The target is FliW, a flagellar assembly factor, here from an unclassified bacterium. Its binding site combines an exposed strand edge with a broad, largely hydrophobic surface bordered by charged loops.

Target sequence: MPKFKTVRFGELEYNLEDIVILPDGLVGMPHLRNWLIMDMGDDNAMKWLQSLDRGDFGFPVTHPNFFLEDYGFELKADSRSRIGNTSKENLAVMIITTVHAGGDKVTGNMLAPLVIDAGTRRGLQLTLEGDFSLRQEINYFKFGLAVNGVEVENGANPDFASSTSVGRAEEGLPGRAGAEKAACEPASV

The starting design is an 84-residue minibinder: MLRKLFRKLFKIRTVKIPLEPYEKKREEMKKKHPEEFEEAEEILKKDKQTKEERKKVFKAILLVDPYPALAYFLYLLINELDEE

Backbone model:
Amino acid sequence: MPKFKTVRFGELEYNLEDIVILPDGLVGMPHLRNWLIMDMGDDNAMKWLQSLDRGDFGFPVTHPNFFLEDYGFELKADSRSRIGNTSKENLAVMIITTVHAGGDKVTGNMLAPLVIDAGTRRGLQLTLEGDFSLRQEINYFKFGLAVNGVEVENGANPDFASSTSVGRAEEGLPGRAGAEKAACEPASV
Amino acid sequence: MLRKLFRKLFKIRTVKIPLEPYEKKREEMKKKHPEEFEEAEEILKKDKQTKEERKKVFKAILLVDPYPALAYFLYLLINELDEE
Repeated sequence: MPKFKTVRFGELEYNLEDIVILPDGLVGMPHLRNWLIMDMGDDNAMKWLQSLDRGDFGFPVTHPNFFLEDYGFELKADSRSRIGNTSKENLAVMIITTVHAGGDKVTGNMLAPLVIDAGTRRGLQLTLEGDFSLRQEINYFKFGLAVNGVEVENGANPDFASSTSVGRAEEGLPGRAGAEKAACEPASV
Repeated sequence: MLRKLFRKLFKIRTVKIPLEPYEKKREEMKKKHPEEFEEAEEILKKDKQTKEERKKVFKAILLVDPYPALAYFLYLLINELDEE
């Protein structure tokens, strides 16, 4: 049984079948191709993506709907072929999530989602075209206040809005809200 | 609703995270930041927490690691939506 030393979890034992391959790695890190997807074994909103090429490298990934309710894009045929995807039901879409220093901001890279076929366990980090943010905030302070019926009264709303607008979307087919329900969507996938 | 959604959308086999390293790190951080952890523990004993109290708990857990901190936040968010 293979073993791998990580900073966060110590030495992991895993099966070769657990490996997820990102043949192009991540944007800016093309050499990190071997990964584990980890969680606590329960239904939860997030996973941990752990590199098997660098034991000190990994990050949380979450469901895109924590950031945007209507998030979708078309997975191009070339990308589907590269990961061996033959059915939409096998796609998992995950958003790289960052907890910023001090814990005051949590963001997700909605411009570059991870798309992984659950059967082949191959995936890609895409770069979408369209109006998607590199640092889409989980607006948990505003969102929680609205759920509890309390309005956000400070400048946090303007800060959240302005940080969202920074991630200028590029032209791209089909990318975004107008996408044909090709991506992993709620329930229907 | 969100809990049901996430069950269906994360249909990929995972490796279980070992908890012992988090427990060890938590004890280390508790010794270094006793007031923050004591406050967070008192907040968690309450039946309900204010938004500001939730932020304090989140920040205390974040001293341990971003993963359990984010998990705590998302758990609270999901439960509030399901209860509303």

All structures and binding outcomes below are computed predictions, not measurements. In the starting model, a binder loop pairs its backbone at Val15 and Ile17 with target Ile37 and Asp39. The binder's fifth helix lies across target Met46, Trp48 and Pro60, while its first and fourth helices reach target Phe66 and Val99, respectively. Each design is made from, and compared with, the best so far, called the incumbent.

Judged against the starting design, p.Pro21Lys, p.Phe58Val and p.Leu70Ala together confer diminished predicted binding. Originally, binder Pro21 rests on target Phe9, binder Phe58 covers target Val99 and Gly103, and binder Leu70 sits among target Met46, Pro60, Thr97, Val99 and Val106. Loss of nonpolar packing is a plausible cause, but the variant cannot be placed reliably, so its contacts are unknown.

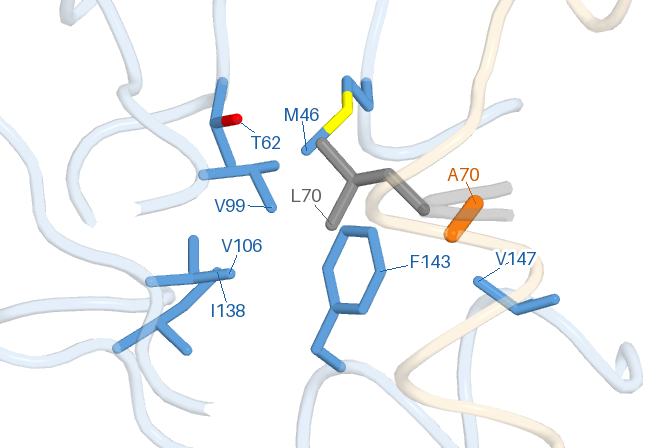
Binder p.Leu70Ala is shown with the old side chain gray, the new one orange, and target residues including Met46, Val99 and Val106 blue. Dashes in these pictures mark polar contacts in a single prediction; only those that persist from model to model count as bonds in the text.

When p.Glu52Lys and p.Leu70Ala are put into the starting binder, predicted affinity falls. Binder Glu52, in the fourth helix, has no persistent target contact, which makes the shortened side chain at position 70 the more obvious suspect. The model gives no dependable pose, however, and an effect of the charge reversal cannot be excluded.

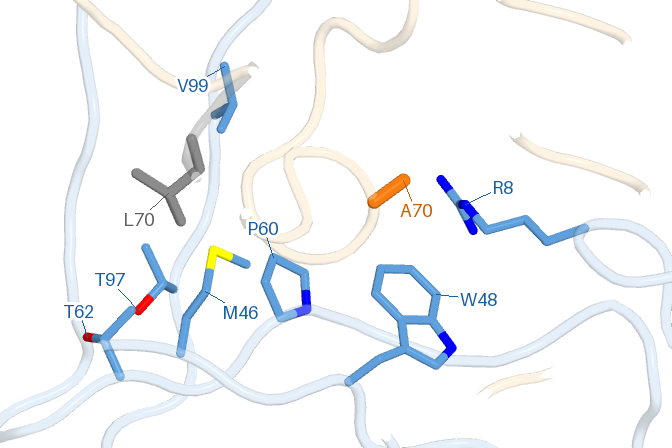
Binder p.Leu70Ala is overlaid on the earlier pose, near target Met46, Pro60, Thr97 and Val99.

Scoring p.Phe58Val with p.Leu70Ala suggests much poorer binding. Both original side chains touch target Val99, so shrinking them together may leave that patch poorly covered. The binding geometry is again uncertain, and the contacts do not explain why the same pair fares less badly alongside p.Pro21Lys.

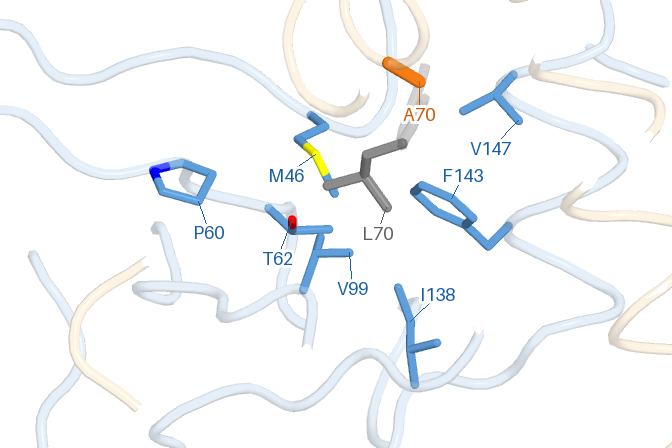
Binder p.Leu70Ala appears with target Met46, Pro60, Thr62 and Val99.

Relative to the incumbent, still the starting design, p.Lys8Leu, p.Tyr67Leu and p.Leu70Ala weaken modelled binding. Binder Lys8, in the first helix, has no regular partner, whereas binder Tyr67 lies against target Met40, Met46, Lys47 and Trp48. Replacing this broad ring while trimming binder Leu70 probably thins the contact face of the fifth helix, although no reliable pose confirms it.

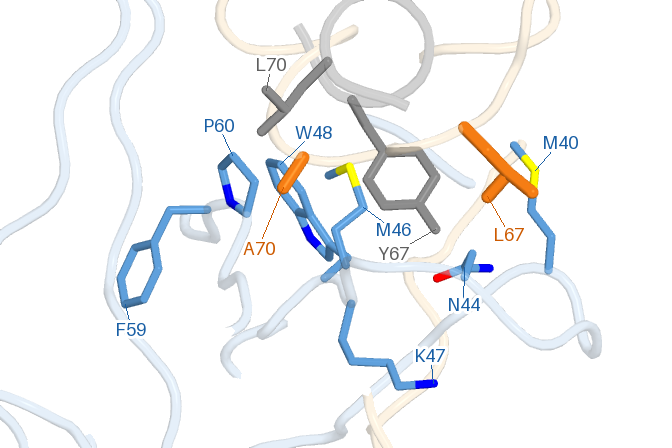
Binder p.Tyr67Leu and p.Leu70Ala are overlaid on the earlier pose, beside target Met40, Met46, Lys47 and Trp48.

With p.Phe58Val and p.Pro68Phe in the binder, predicted affinity rises sharply, and this design becomes the incumbent. Binder Val58 keeps the contact with target Gly103 but gives up target Val99. Binder Phe68 reaches target Met40, where the proline had no lasting contact. The binder settles differently: its Leu62, Pro66 and Ala71 gain target Ala101, Trp48 and Met46, respectively, while its Phe73 leaves target Tyr140. An aromatic ring suits the flexible, polarizable methionine side chain, and removing a proline may let the start of the fifth helix adjust. Neither substitution is tested alone, so the gain belongs to the pair.

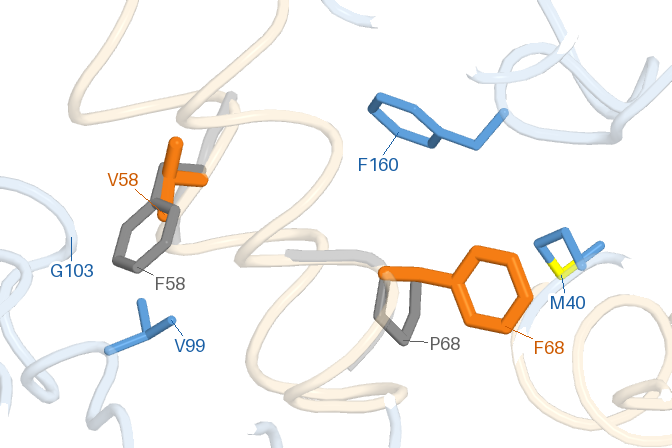
Binder p.Phe58Val and p.Pro68Phe are shown with target Met40, Val99 and Gly103, the old binder superposed on the new pose.

Evaluating p.Glu52Lys, p.Ile61Leu and p.Leu70Ala suggests better predicted binding, and all three are carried forward. Binder positions 52 and 61, in the fourth helix, make no sustained target contact before or after. Binder Ala70 retains target Met46 and touches target Pro60 in place of Thr97, Val99 and Val106. As the pose moves, the backbone of binder Ala71 forms a hydrogen bond to target Asn44 and binder Leu74 gains target Ala45, though some contacts lapse, including binder Leu62 with target Ala101. The smaller side chain may allow the helix to seat more closely. Since p.Glu52Lys with p.Leu70Ala is unfavorable in the starting design, their effect appears to depend on the residues at binder positions 58, 61 or 68.

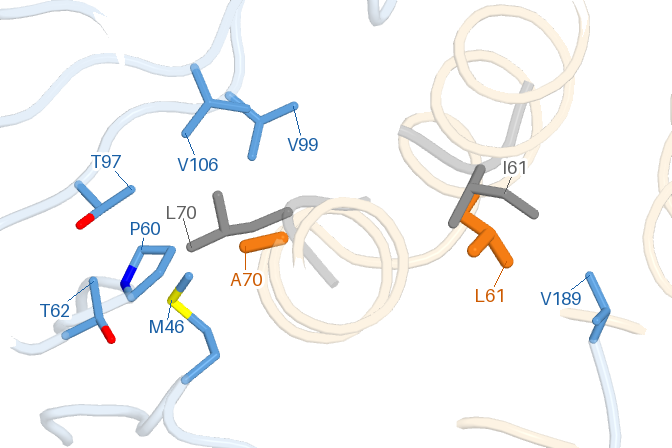
Binder p.Leu70Ala and p.Ile61Leu appear with target Met46, Pro60, Thr97, Val99 and Val106.

Judged against this new incumbent, p.Leu44Pro and p.Ala70Gly confer greatly diminished predicted binding. Glycine removes the methyl group with which binder Ala70 meets target Met46 and Pro60. Binder Leu44 lies in the third helix without a stable target contact. Both proline and glycine tend to destabilize helices, so damage to the binder's fold may contribute, and the variant has no well-defined placement.

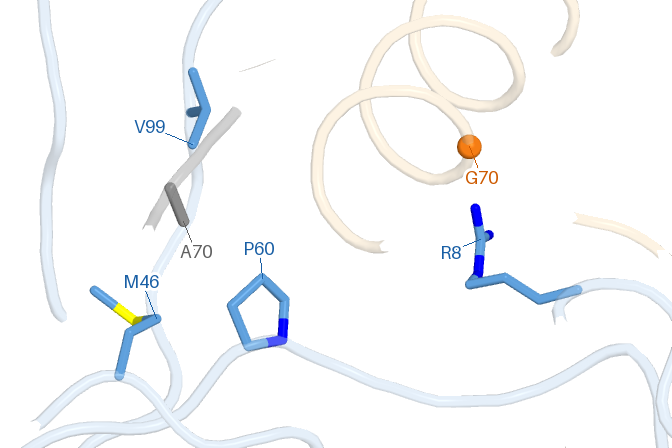
Binder p.Ala70Gly is overlaid on the earlier pose, near target Arg8, Met46, Pro60 and Val99.

When p.Pro18Ile, p.Leu19His and p.Tyr22Ile are introduced, computed affinity falls steeply. Binder Pro18, in the loop just before the second helix, nestles against target Phe9 and Leu12, and isoleucine holds neither. In that helix, binder His19 firms up a marginal contact with target Met40, and binder Ile22 adds one with target Phe9. These gains do not compensate, perhaps because the proline ring both fits the surface and restrains the loop.

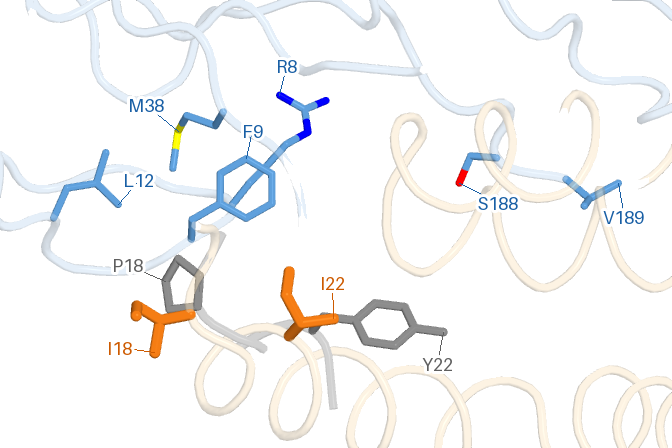
Binder p.Pro18Ile and p.Tyr22Ile are shown with target Arg8, Phe9, Leu12 and Met38.

Scoring p.Ile17Val, p.Leu62Tyr and p.Leu74Glu points to far poorer binding. In the incumbent, binder Ile17 contacts target Phe9, Met38 and Asp39, binder Leu62 meets target Val99, and binder Leu74 lies against target Ala45, Met46 and Phe66. Burying glutamate in that last, nonpolar patch should be costly, and tyrosine may crowd its site. Without a trustworthy pose, these remain conjectures.

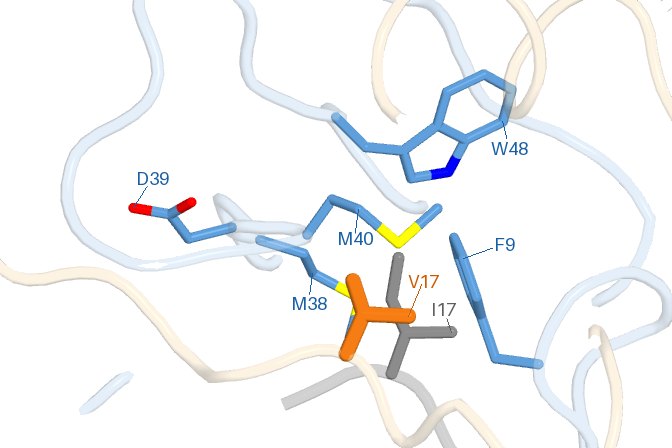
Binder p.Ile17Val appears with target Phe9, Met38, Asp39, Met40 and Trp48.

Compared with the incumbent, p.Arg7Asn, p.Phe10Gln and p.Phe73Asn markedly reduce predicted binding. Binder Phe10 fits among target Ala45, Lys47, Thr62, His63 and Met94, whereas glutamine only grazes target Asp43. Binder position 73 exchanges packing against target Asp104, Val106 and Ile138 for glancing contacts with target Tyr140 and Leu145, and binder position 7 loses target Asp43. The pose also changes. Small amides probably cannot replace the nonpolar surface that the rings bury.

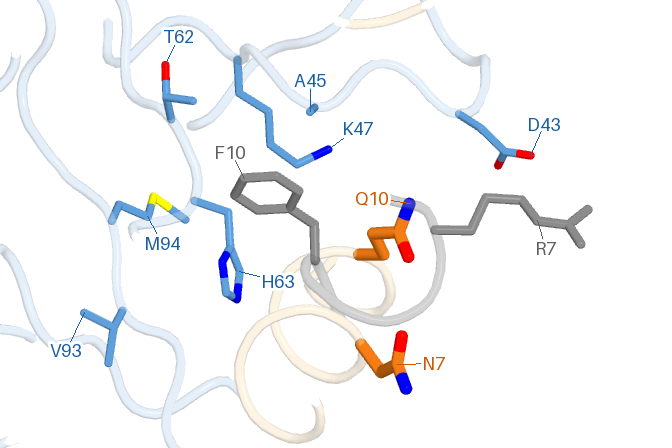
Binder p.Phe10Gln and p.Arg7Asn are shown with target Asp43, Ala45, Lys47, His63 and Met94.

Once p.Arg7Ala, p.Arg13Met and p.Glu23Leu enter the binder, expected affinity falls. Binder Arg13, in the loop, forms a salt bridge with target Asp18 and a hydrogen bond to the backbone of target Glu17. Methionine loses both but preserves the main-chain hydrogen bond to target Arg121. Relief of the charge repulsion with that arginine seems insufficient to offset the losses. Binder Ala7 also releases target Asp43, while binder position 23 remains uninvolved in the interface.

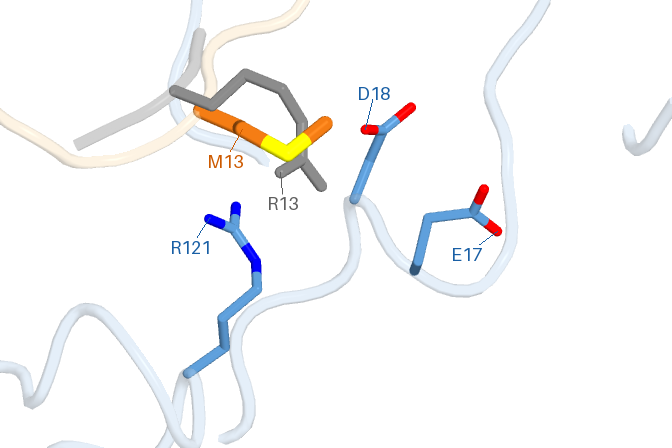
Binder p.Arg13Met appears beside target Glu17, Asp18 and Arg121.

Modelling p.Ile17Val with p.Phe73His suggests much poorer binding. Binder Val17 preserves the isoleucine's contacts, including backbone pairing with target Asp39, and adds target Met40, but neighboring binder Thr14 and Val15 lose target Met38. Binder His73 meets target Tyr140 instead of Asp104, Val106 and Ile138. A looser loop, a more polar ring at position 73, or both could account for the decline.

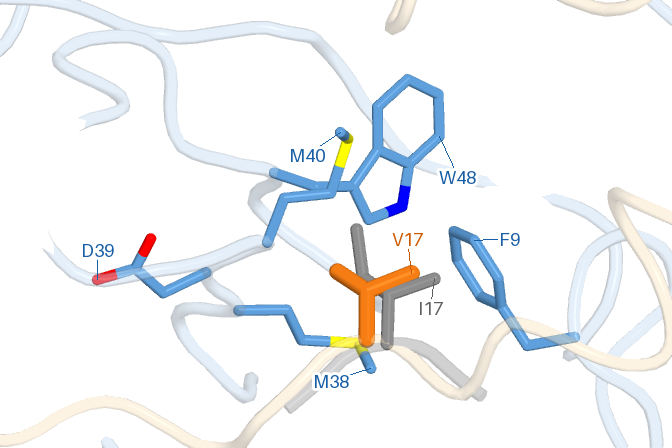
Binder p.Ile17Val is shown among target Phe9, Met38, Asp39 and Met40.

Set against the incumbent, p.Arg7Phe and p.Glu84Leu confer substantially diminished predicted binding. Binder Phe7 still touches target Asp43 but offers it no complementary charge. At the binder's C terminus, Leu84 brushes target Ala146, where glutamate had no consistent partner. The pose moves, yet these modest contact changes do not readily explain so large a loss.

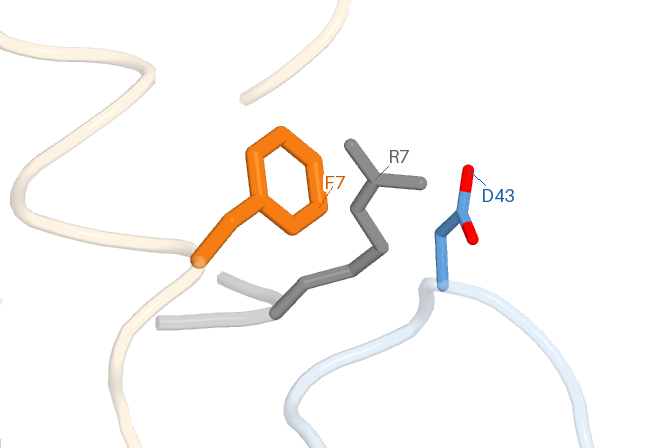
Binder p.Arg7Phe appears next to target Asp43.

When the binder receives p.Pro66Lys, p.Tyr67Leu and p.Leu74Asn, predicted affinity drops sharply. Binder Pro66 rests against target Arg8, and lysine puts a like charge near it while reaching target Trp48 and Pro60. Binder Leu67 keeps target Met40 and Trp48 and gains target Phe9, but loses target Met46 and Lys47, including a hydrogen bond to the Met46 backbone. Binder Asn74 bonds to the backbone of target Ala45 while abandoning target Met46 and Phe66. Repulsion and reduced hydrophobic packing plausibly outweigh the new polar contact.

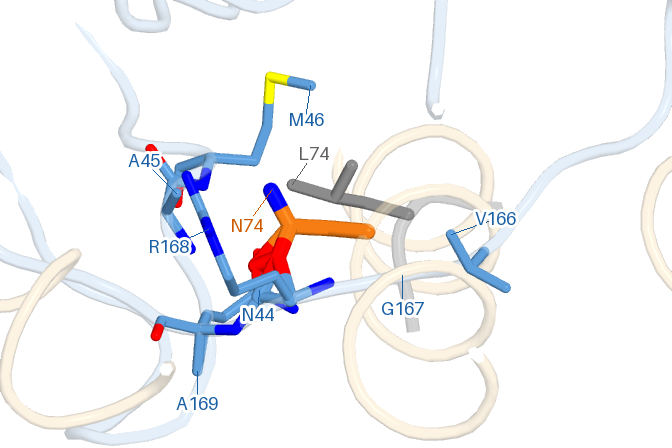
Binder p.Leu74Asn is shown with target Asn44, Ala45 and Met46, the old binder superposed on the new pose.

Scoring p.Glu35Lys, p.Lys48Asn and p.Phe68Pro predicts far poorer binding. Binder positions 35 and 48 do not engage the target in either form. Restoring proline at binder position 68 removes its contact with target Met40, and binder Ala71 loses target Met46. This reverses contacts gained when the phenylalanine arrived and supports a role for it, although the accompanying charge changes may also matter.

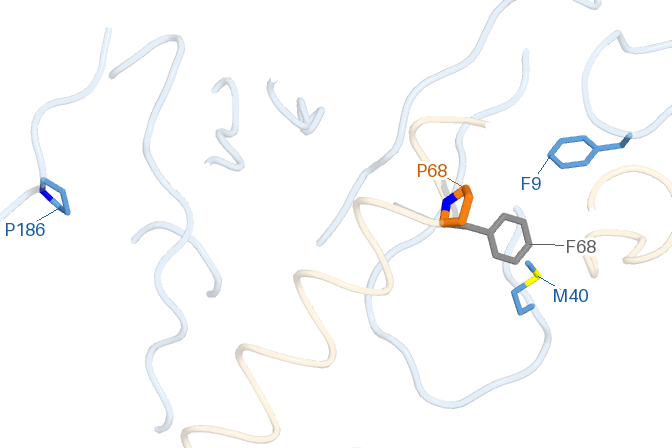
Binder p.Phe68Pro appears with target Phe9 and Met40.

The best design overall carries p.Glu52Lys, p.Phe58Val, p.Ile61Leu, p.Pro68Phe and p.Leu70Ala. Its interface is confidently modelled, and its predicted binding is far better than that of the starting design.

Final sequence: MLRKLFRKLFKIRTVKIPLEPYEKKREEMKKKHPEEFEEAEEILKKDKQTKKERKKVVKALLLVDPYFAAAYFLYLLINELDEE

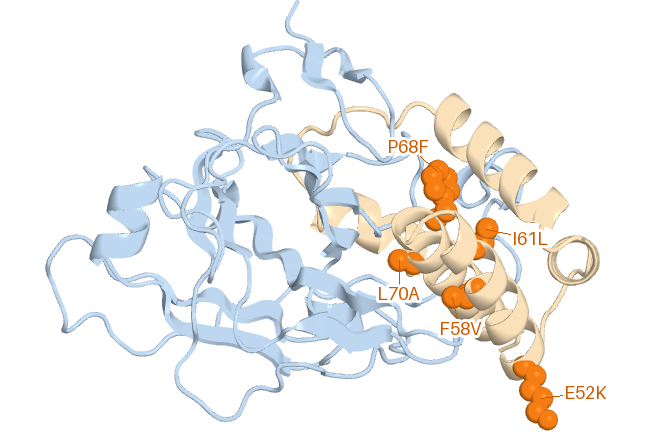
The final complex shows the target in pale blue and the binder in pale orange, with side chains that differ from the start as orange spheres.

The predictions favor a binder that pairs a loop with the target's strand edge and lays a hydrophobic helix over the neighboring surface. Because substitutions are tested in groups, the preferences at single positions are inferred. In the binder loop, they point to an aromatic ring at position 10, arginine at 13 for target Asp18, backbone pairing through Val15 and Ile17, and proline at 18 against target Phe9 and Leu12. In the first helix, arginine is preferred at position 7, beside target Asp43.

Along the binder's fifth helix, the models favor Tyr67 and Phe68 around target Met40, Phe73 against target Val106 and Ile138, and Leu74 against target Met46 and Phe66. Alanine at binder position 70 appears in an improved design only alongside Lys52, Val58, Leu61 and Phe68, so these are best kept together. The predictions disfavor polar replacements at binder positions 10, 73 and 74, a positive charge beside target Arg8, and the introduction of proline or glycine into the helices.